# Shaping a nanobody against an Orientia TPR protein

The target is TPR repeat-containing protein 07 from Orientia, possibly just one domain of it. The site is a mostly helical surface where aromatic and other nonpolar side chains lie among charged ones.

Target sequence: MQDKARLAEKHFYVGVSFLKLNKYQEAIENFDLAIKYKPNYSEAYVNKGFCLDSLGQQQAAIENFDLAIKYNPNYANAYDNKGFCLGKLGQL

Starting nanobody: QVQLVESGGGLVQPGGRLRLSCAASGFTSNNYLMQWYRQSPGTERELVAAIVISVNHTDYGDSVKGRFTISRDNAKTTVYLEMNSLKPEDTATYYCSAFQGLTEYWGRGTQVTVSS

All structures and changes in binding here come from computation, with no laboratory measurement. Residues are numbered sequentially along each chain, not by an antibody scheme. Substitutions are always in the binder and are made on the working design, the best so far.

## Round 1

Q: Binder Asn31 hydrogen-bonds to target Glu9, Leu33 touches target Val16, Ser17 and Lys20, and Phe99 meets target Tyr13, Val16 and Lys20. Do Asn31Ile, Leu33Arg and Phe99Tyr help or harm?

A: They harm predicted binding badly, leaving no reliable pose. Isoleucine cannot supply the side-chain hydrogen bond, and arginine may repel target Lys20.

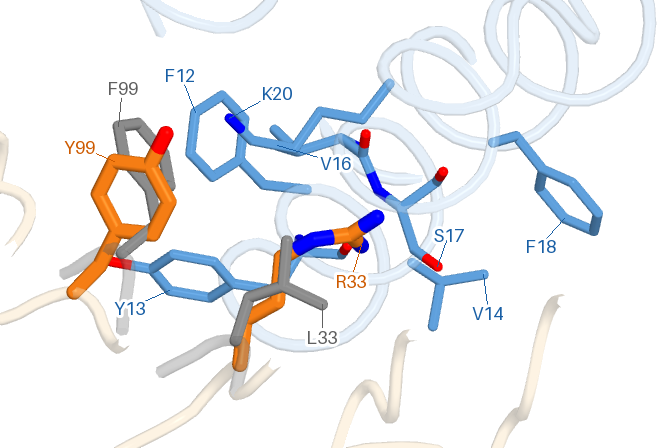
Phe99Tyr and Leu33Arg overlaid on the earlier pose near target Tyr13, Val16 and Lys20, with old side chains gray, new ones orange and target residues blue. Here and below, any dashes link polar atoms that lie close in one sampled model; the text counts only contacts that most of the models share.

## Round 2

Q: In CDR1, Leu33 and Gln35 both touch target Lys20, while CDR2's His57 rests on target Val14 and Phe18. Does a variant with Leu33Tyr, Gln35Pro and His57Leu outperform the working design?

A: No, it is predicted to underperform severely, and its placement is uncertain. Proline may distort the binder's strand, though any of the three could be responsible.

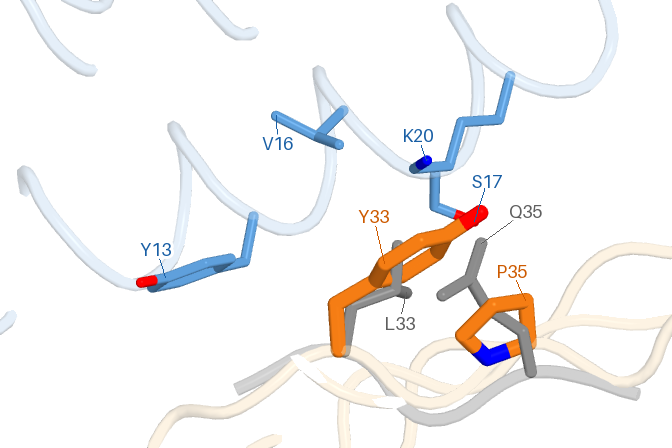
Leu33Tyr and Gln35Pro overlaid on the earlier pose beside target Val16, Ser17 and Lys20.

## Round 3

Q: Binder Tyr32 grazes target Tyr13, Leu102 grazes target Glu43 and Tyr75, and His57 lies against target Val14 and Phe18. Is there any benefit from Tyr32Arg, His57Phe and Leu102Met?

A: None; the set is a major predicted liability. Without a trustworthy pose, contacts cannot explain why.

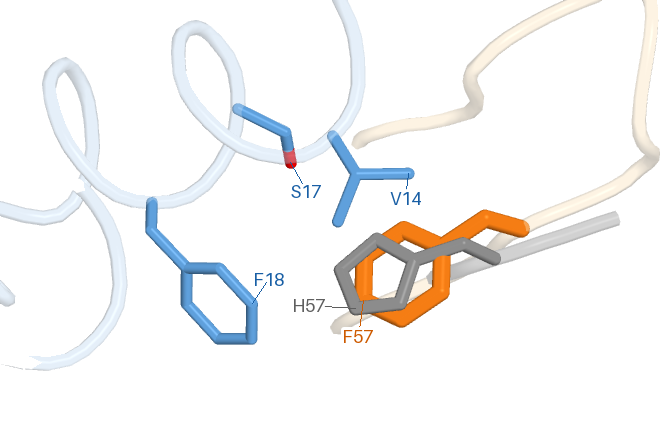
His57Phe with target Val14, Ser17 and Phe18.

## Round 4

Q: Binder Asn31 contacts target Glu9 and Tyr13, His57 target Val14 and Phe18, and Phe99 target Tyr13, Val16 and Lys20. How do Asn31His, His57Met and Phe99Leu alter recognition?

A: Predicted recognition worsens sharply, and no convincing complex emerges. All three CDRs change at once, so the cause is unresolved.

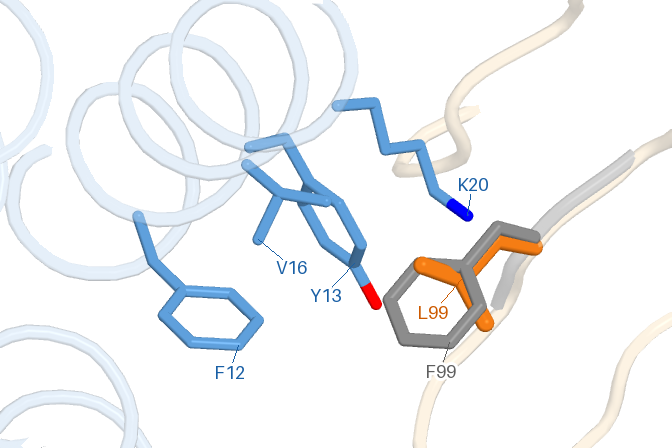
Phe99Leu overlaid on the earlier pose near target Phe12, Tyr13, Val16 and Lys20.

## Round 5

Q: CDR2's Val52 nestles against target Tyr13 and Val14. Which binds more tightly, the Val52Phe variant or the working design?

A: The working design, by a wide predicted margin. This substitution alone makes the pose unreliable, probably because a ring needs more room than the helix face leaves.

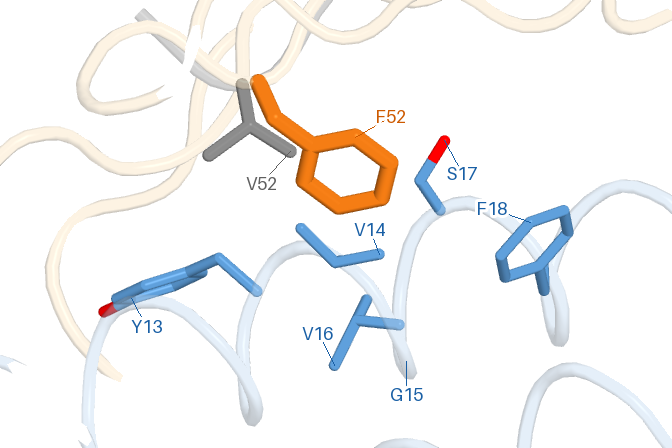
Val52Phe overlaid on the earlier pose beside target Tyr13 and Val14.

## Round 6

Q: Binder Asn31 hydrogen-bonds to target Glu9, Val55 touches target Lys10, and His57 meets target Val14 and Phe18. How would you characterise Asn31Met, Val55Ile and His57Leu?

A: Predicted binding is heavily impaired, with no dependable pose. Losing the asparagine's hydrogen bond may contribute.

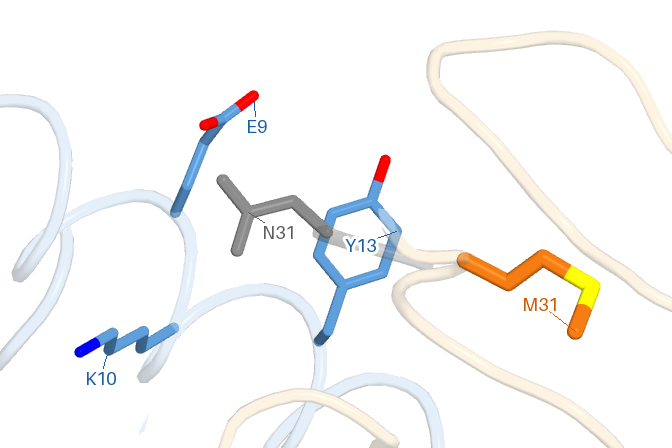
Asn31Met overlaid on the earlier pose near target Glu9, Lys10 and Tyr13.

## Round 7

Q: Binder Leu33 and Phe99 share target Val16 and Lys20, while Gly101's backbone hydrogen-bonds to target Tyr13. Do Leu33Pro, Phe99Tyr and Gly101Ile help or harm?

A: They do serious harm in the prediction, which cannot place the binder with confidence. Adding proline and removing glycine both restrict the backbone and may reshape the binding surface.

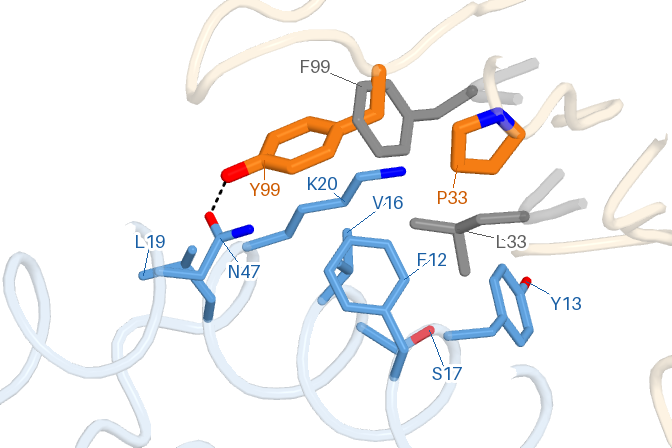
Phe99Tyr and Leu33Pro with target Tyr13, Val16, Ser17 and Lys20.

## Round 8

Q: In CDR2, Ser54 brushes target Lys10 and Val55 leans on it. Asp59 touches target Phe18 and Leu21 and pairs with target Lys23. Does a variant with Ser54Leu, Val55Asp and Asp59Ile outperform the working design?

A: Yes, it is predicted to, and it becomes the working design. Binder Leu54 reaches target Arg6, Asp55 forms a salt bridge with target Lys10, and Ile59 covers target Val14, Ser17 and Phe18. An acid now faces basic residues and a hydrocarbon faces a largely nonpolar patch, which plausibly outweighs the lost bridge from position 59. The three share the credit.

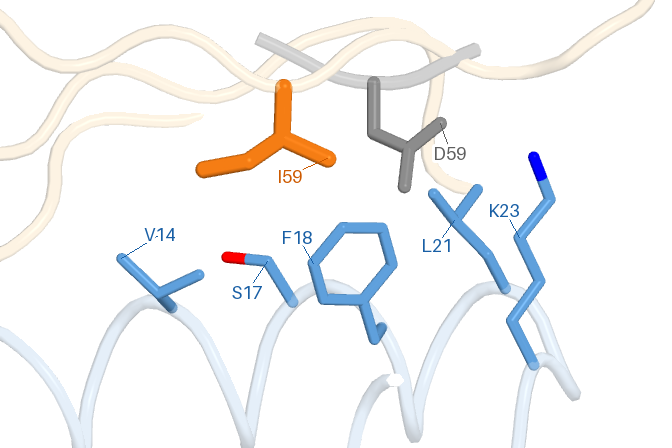
Asp59Ile with target Val14, Ser17, Phe18, Leu21 and Lys23.

## Round 9

Q: Binder Asp55 pairs with target Lys10. In CDR3, Phe99 touches target Phe12, Tyr13 and Val16, and Leu102 touches target Glu43 and Tyr75. Any benefit from Asp55Gly, Phe99Leu and Leu102Phe?

A: No, they are a predicted liability. Binder Gly55 has no lasting contact, Leu99 loses target Phe12, and Phe102 gains no partners. Hydrogen bonds from binder Gln35 and Tyr37 to target Lys20 also vanish, so lost polar contacts are a likely cost.

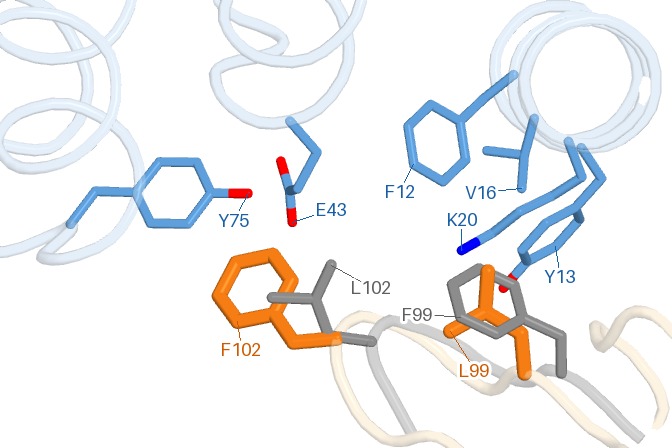
Phe99Leu and Leu102Phe with target Phe12, Tyr13, Val16, Glu43 and Tyr75.

## Round 10

Q: Binder His57 now lies against target Lys10 and Val14. How does His57Val alter recognition?

A: Predicted recognition improves, and the substitution is kept. Valine only skims those two residues, but binder Val52 gains contact with target Tyr13, and Asp55 switches its salt bridge from target Lys10 to Arg6. The smaller side chain may let CDR2 settle more comfortably.

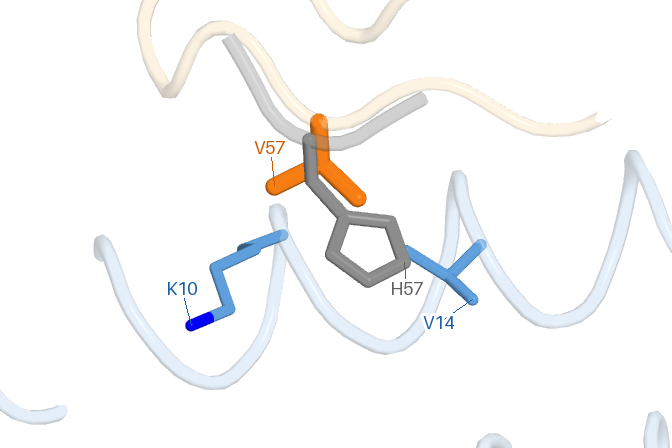
His57Val with target Lys10 and Val14.

## Round 11

Q: Binder Tyr32 brushes target Tyr13, Phe99 rests on target Tyr13 and Val16, and Leu102 meets target Glu43 and Tyr75. Which binds more tightly, the working design or a variant with Tyr32Leu, Phe99Met and Leu102Val?

A: The variant, according to the prediction, so all three carry forward. Binder Leu32 remains peripheral, Met99 keeps target Val16, and Val102 trades target Tyr75 for Phe12. Slimmer side chains may fit better, but the contacts do not clearly explain the gain.

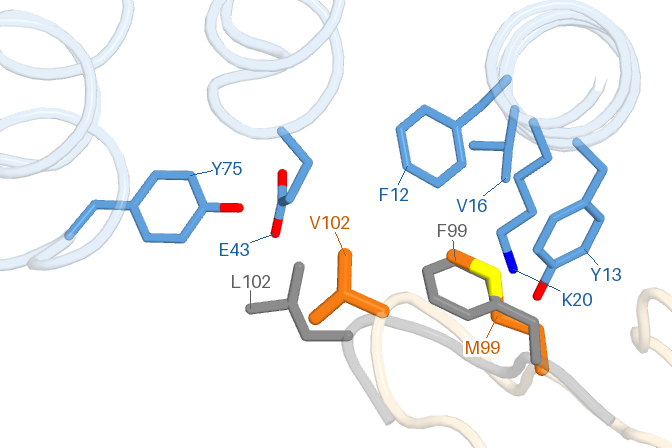
Phe99Met and Leu102Val with target Phe12, Tyr13, Val16, Glu43 and Tyr75.

## Round 12

Q: Binder Ile59 covers target Val14, Ser17 and Phe18. How would you characterise Ile59Val?

A: Predicted binding is essentially unchanged, and isoleucine stays. Valine keeps target Ser17 and Phe18, suggesting that the Val14 contact is dispensable here.

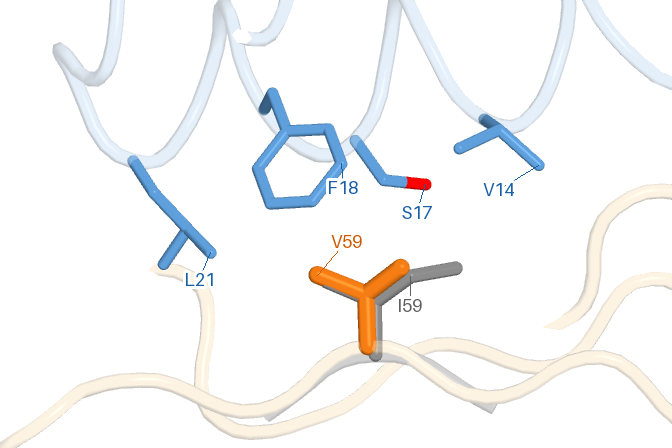
Ile59Val with target Val14, Ser17 and Phe18.

## Round 13

Q: Binder Leu33 touches target Tyr13 and Val16, Gln35 hydrogen-bonds to target Lys20, and Leu54 grazes target Arg6. Do Leu33Tyr, Gln35Tyr and Leu54Tyr help or harm?

A: They harm predicted binding greatly. Binder Tyr33 hydrogen-bonds to target Glu9, while Asn31 loses its bonds to target Glu9 and Tyr13. Binder Tyr35 touches target Lys20 without a hydrogen bond, and Tyr54 finds no steady partner. The added bulk probably disrupts CDR1's fit.

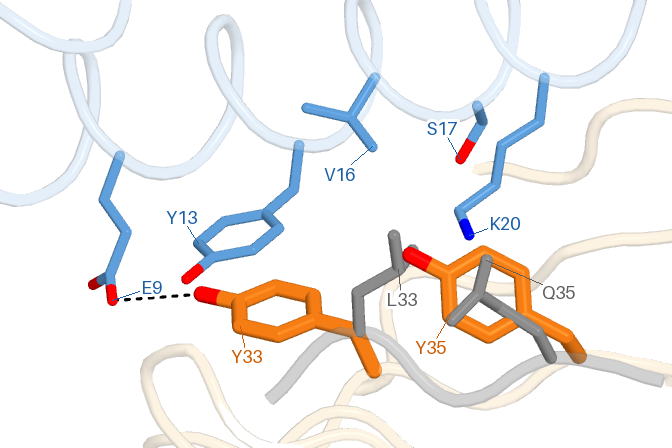
Leu33Tyr and Gln35Tyr with target Glu9, Tyr13, Val16 and Lys20.

## Round 14

Q: Binder Asn31 hydrogen-bonds to target Glu9 and Tyr13, Leu32 brushes that tyrosine, and Leu33 touches both it and target Val16. Does a variant with Asn31Gly, Leu32Arg and Leu33Ile outperform the working design?

A: No, it underperforms in the prediction. Binder Gly31 retains the backbone bond to target Tyr13 but loses Glu9, Ile33 loses target Val16, and Arg32 stays marginal. Either loss could account for the decline.

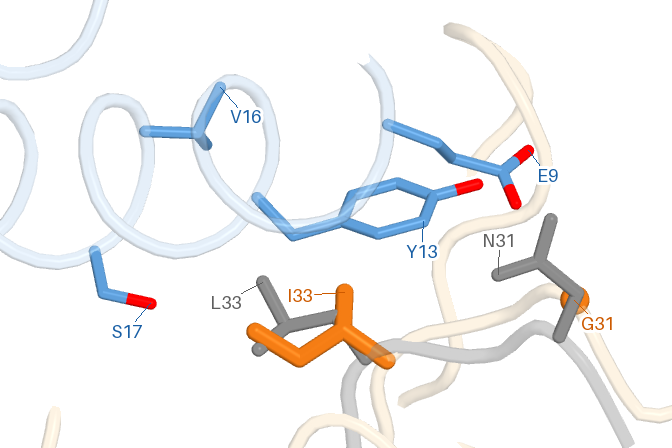
Leu33Ile and Asn31Gly with target Glu9, Tyr13 and Val16.

## Round 15

Q: Binder Asp55 pairs with target Arg6, Ile59 covers target Val14, Ser17 and Phe18, and Gly101 hydrogen-bonds to target Tyr13. Any benefit from Asp55Ala, Ile59Pro and Gly101Arg?

A: None; the predicted penalty is large. Binder Arg101 preserves the backbone bond, but Ala55 forfeits the salt bridge and Pro59 only skims target Ser17 and Leu21. A weakened CDR2 grip is the likely explanation.

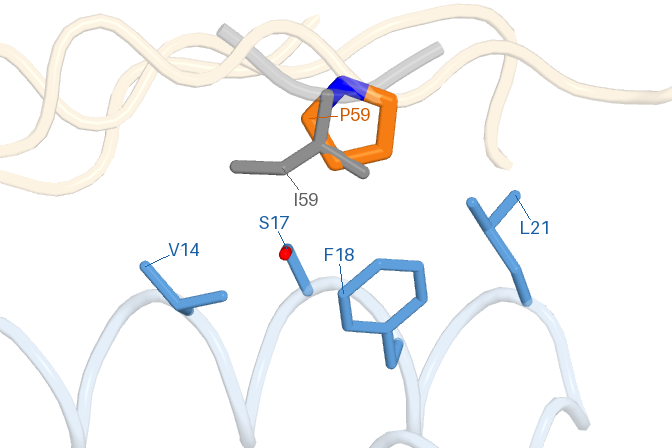
Ile59Pro with target Val14, Ser17, Phe18 and Leu21.

## Round 16

Q: Binder Asp55 and Glu104 form salt bridges with target Arg6 and Lys20 respectively, and Ile59 sits on the patch around target Phe18. How do Asp55Val, Ile59Asp and Glu104Asp alter recognition?

A: Predicted recognition worsens drastically, leaving no credible pose. Two substitutions reverse round 8's exchange of charge and hydrocarbon, and the shorter Asp104 may struggle to reach target Lys20.

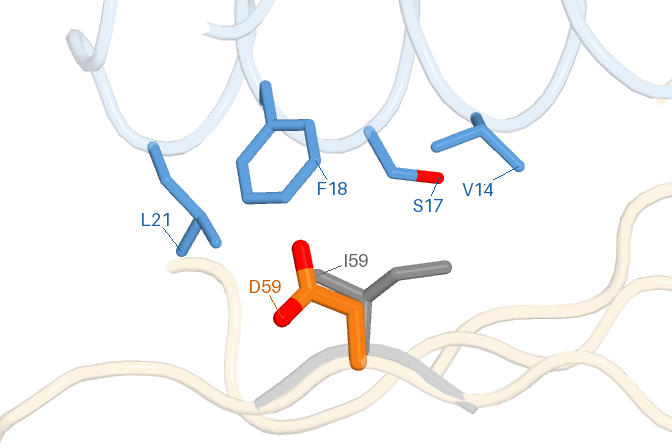
Ile59Asp overlaid on the earlier pose near target Val14, Ser17, Phe18 and Leu21.

## What this target wants

The best design comes from round 11 and carries Tyr32Leu, Ser54Leu, Val55Asp, His57Val, Asp59Ile, Phe99Met and Leu102Val. It is predicted to bind far better than the start, with a confidently modelled interface.

Final nanobody: QVQLVESGGGLVQPGGRLRLSCAASGFTSNNLLMQWYRQSPGTERELVAAIVILDNVTIYGDSVKGRFTISRDNAKTTVYLEMNSLKPEDTATYYCSAMQGVTEYWGRGTQVTVSS

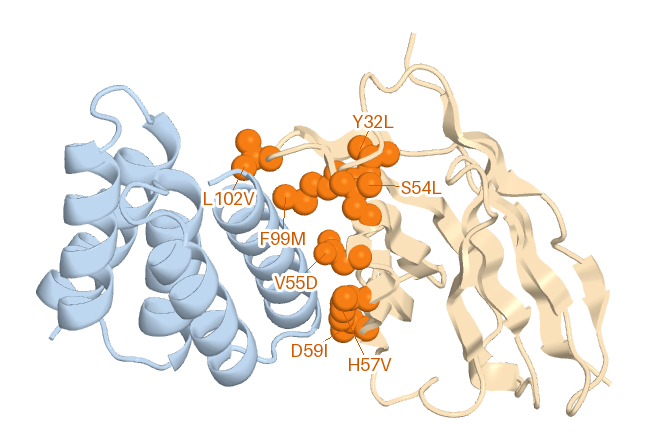
The final complex, with the target pale blue, the binder pale orange and side chains that differ from the start as orange spheres.

The predictions favor modestly sized nonpolar side chains along the target helix. Binder Leu33, Val52 and Met99 cover target Tyr13 and Val16, Leu47 meets target Ser17, Lys20 and Leu21, and Val102 reaches target Phe12. Binder position 59 takes isoleucine or valine against target Phe18, and valine beats histidine at 57.

Around that core, they favor complementary polar partners. Binder Asp55 pairs with target Arg6 and Asp62 with target Lys23, while Gln35, Tyr37 and Glu104 converge on target Lys20. Binder Asn31 hydrogen-bonds to target Glu9, and the backbones at 31 and 101 hold target Tyr13.

The clearest thing they disfavor is phenylalanine at binder position 52. Tyrosines at 33 and 35, prolines at 33, 35 or 59, and removal of Asn31 or Asp55 also look risky, though these appear only in combination with other substitutions.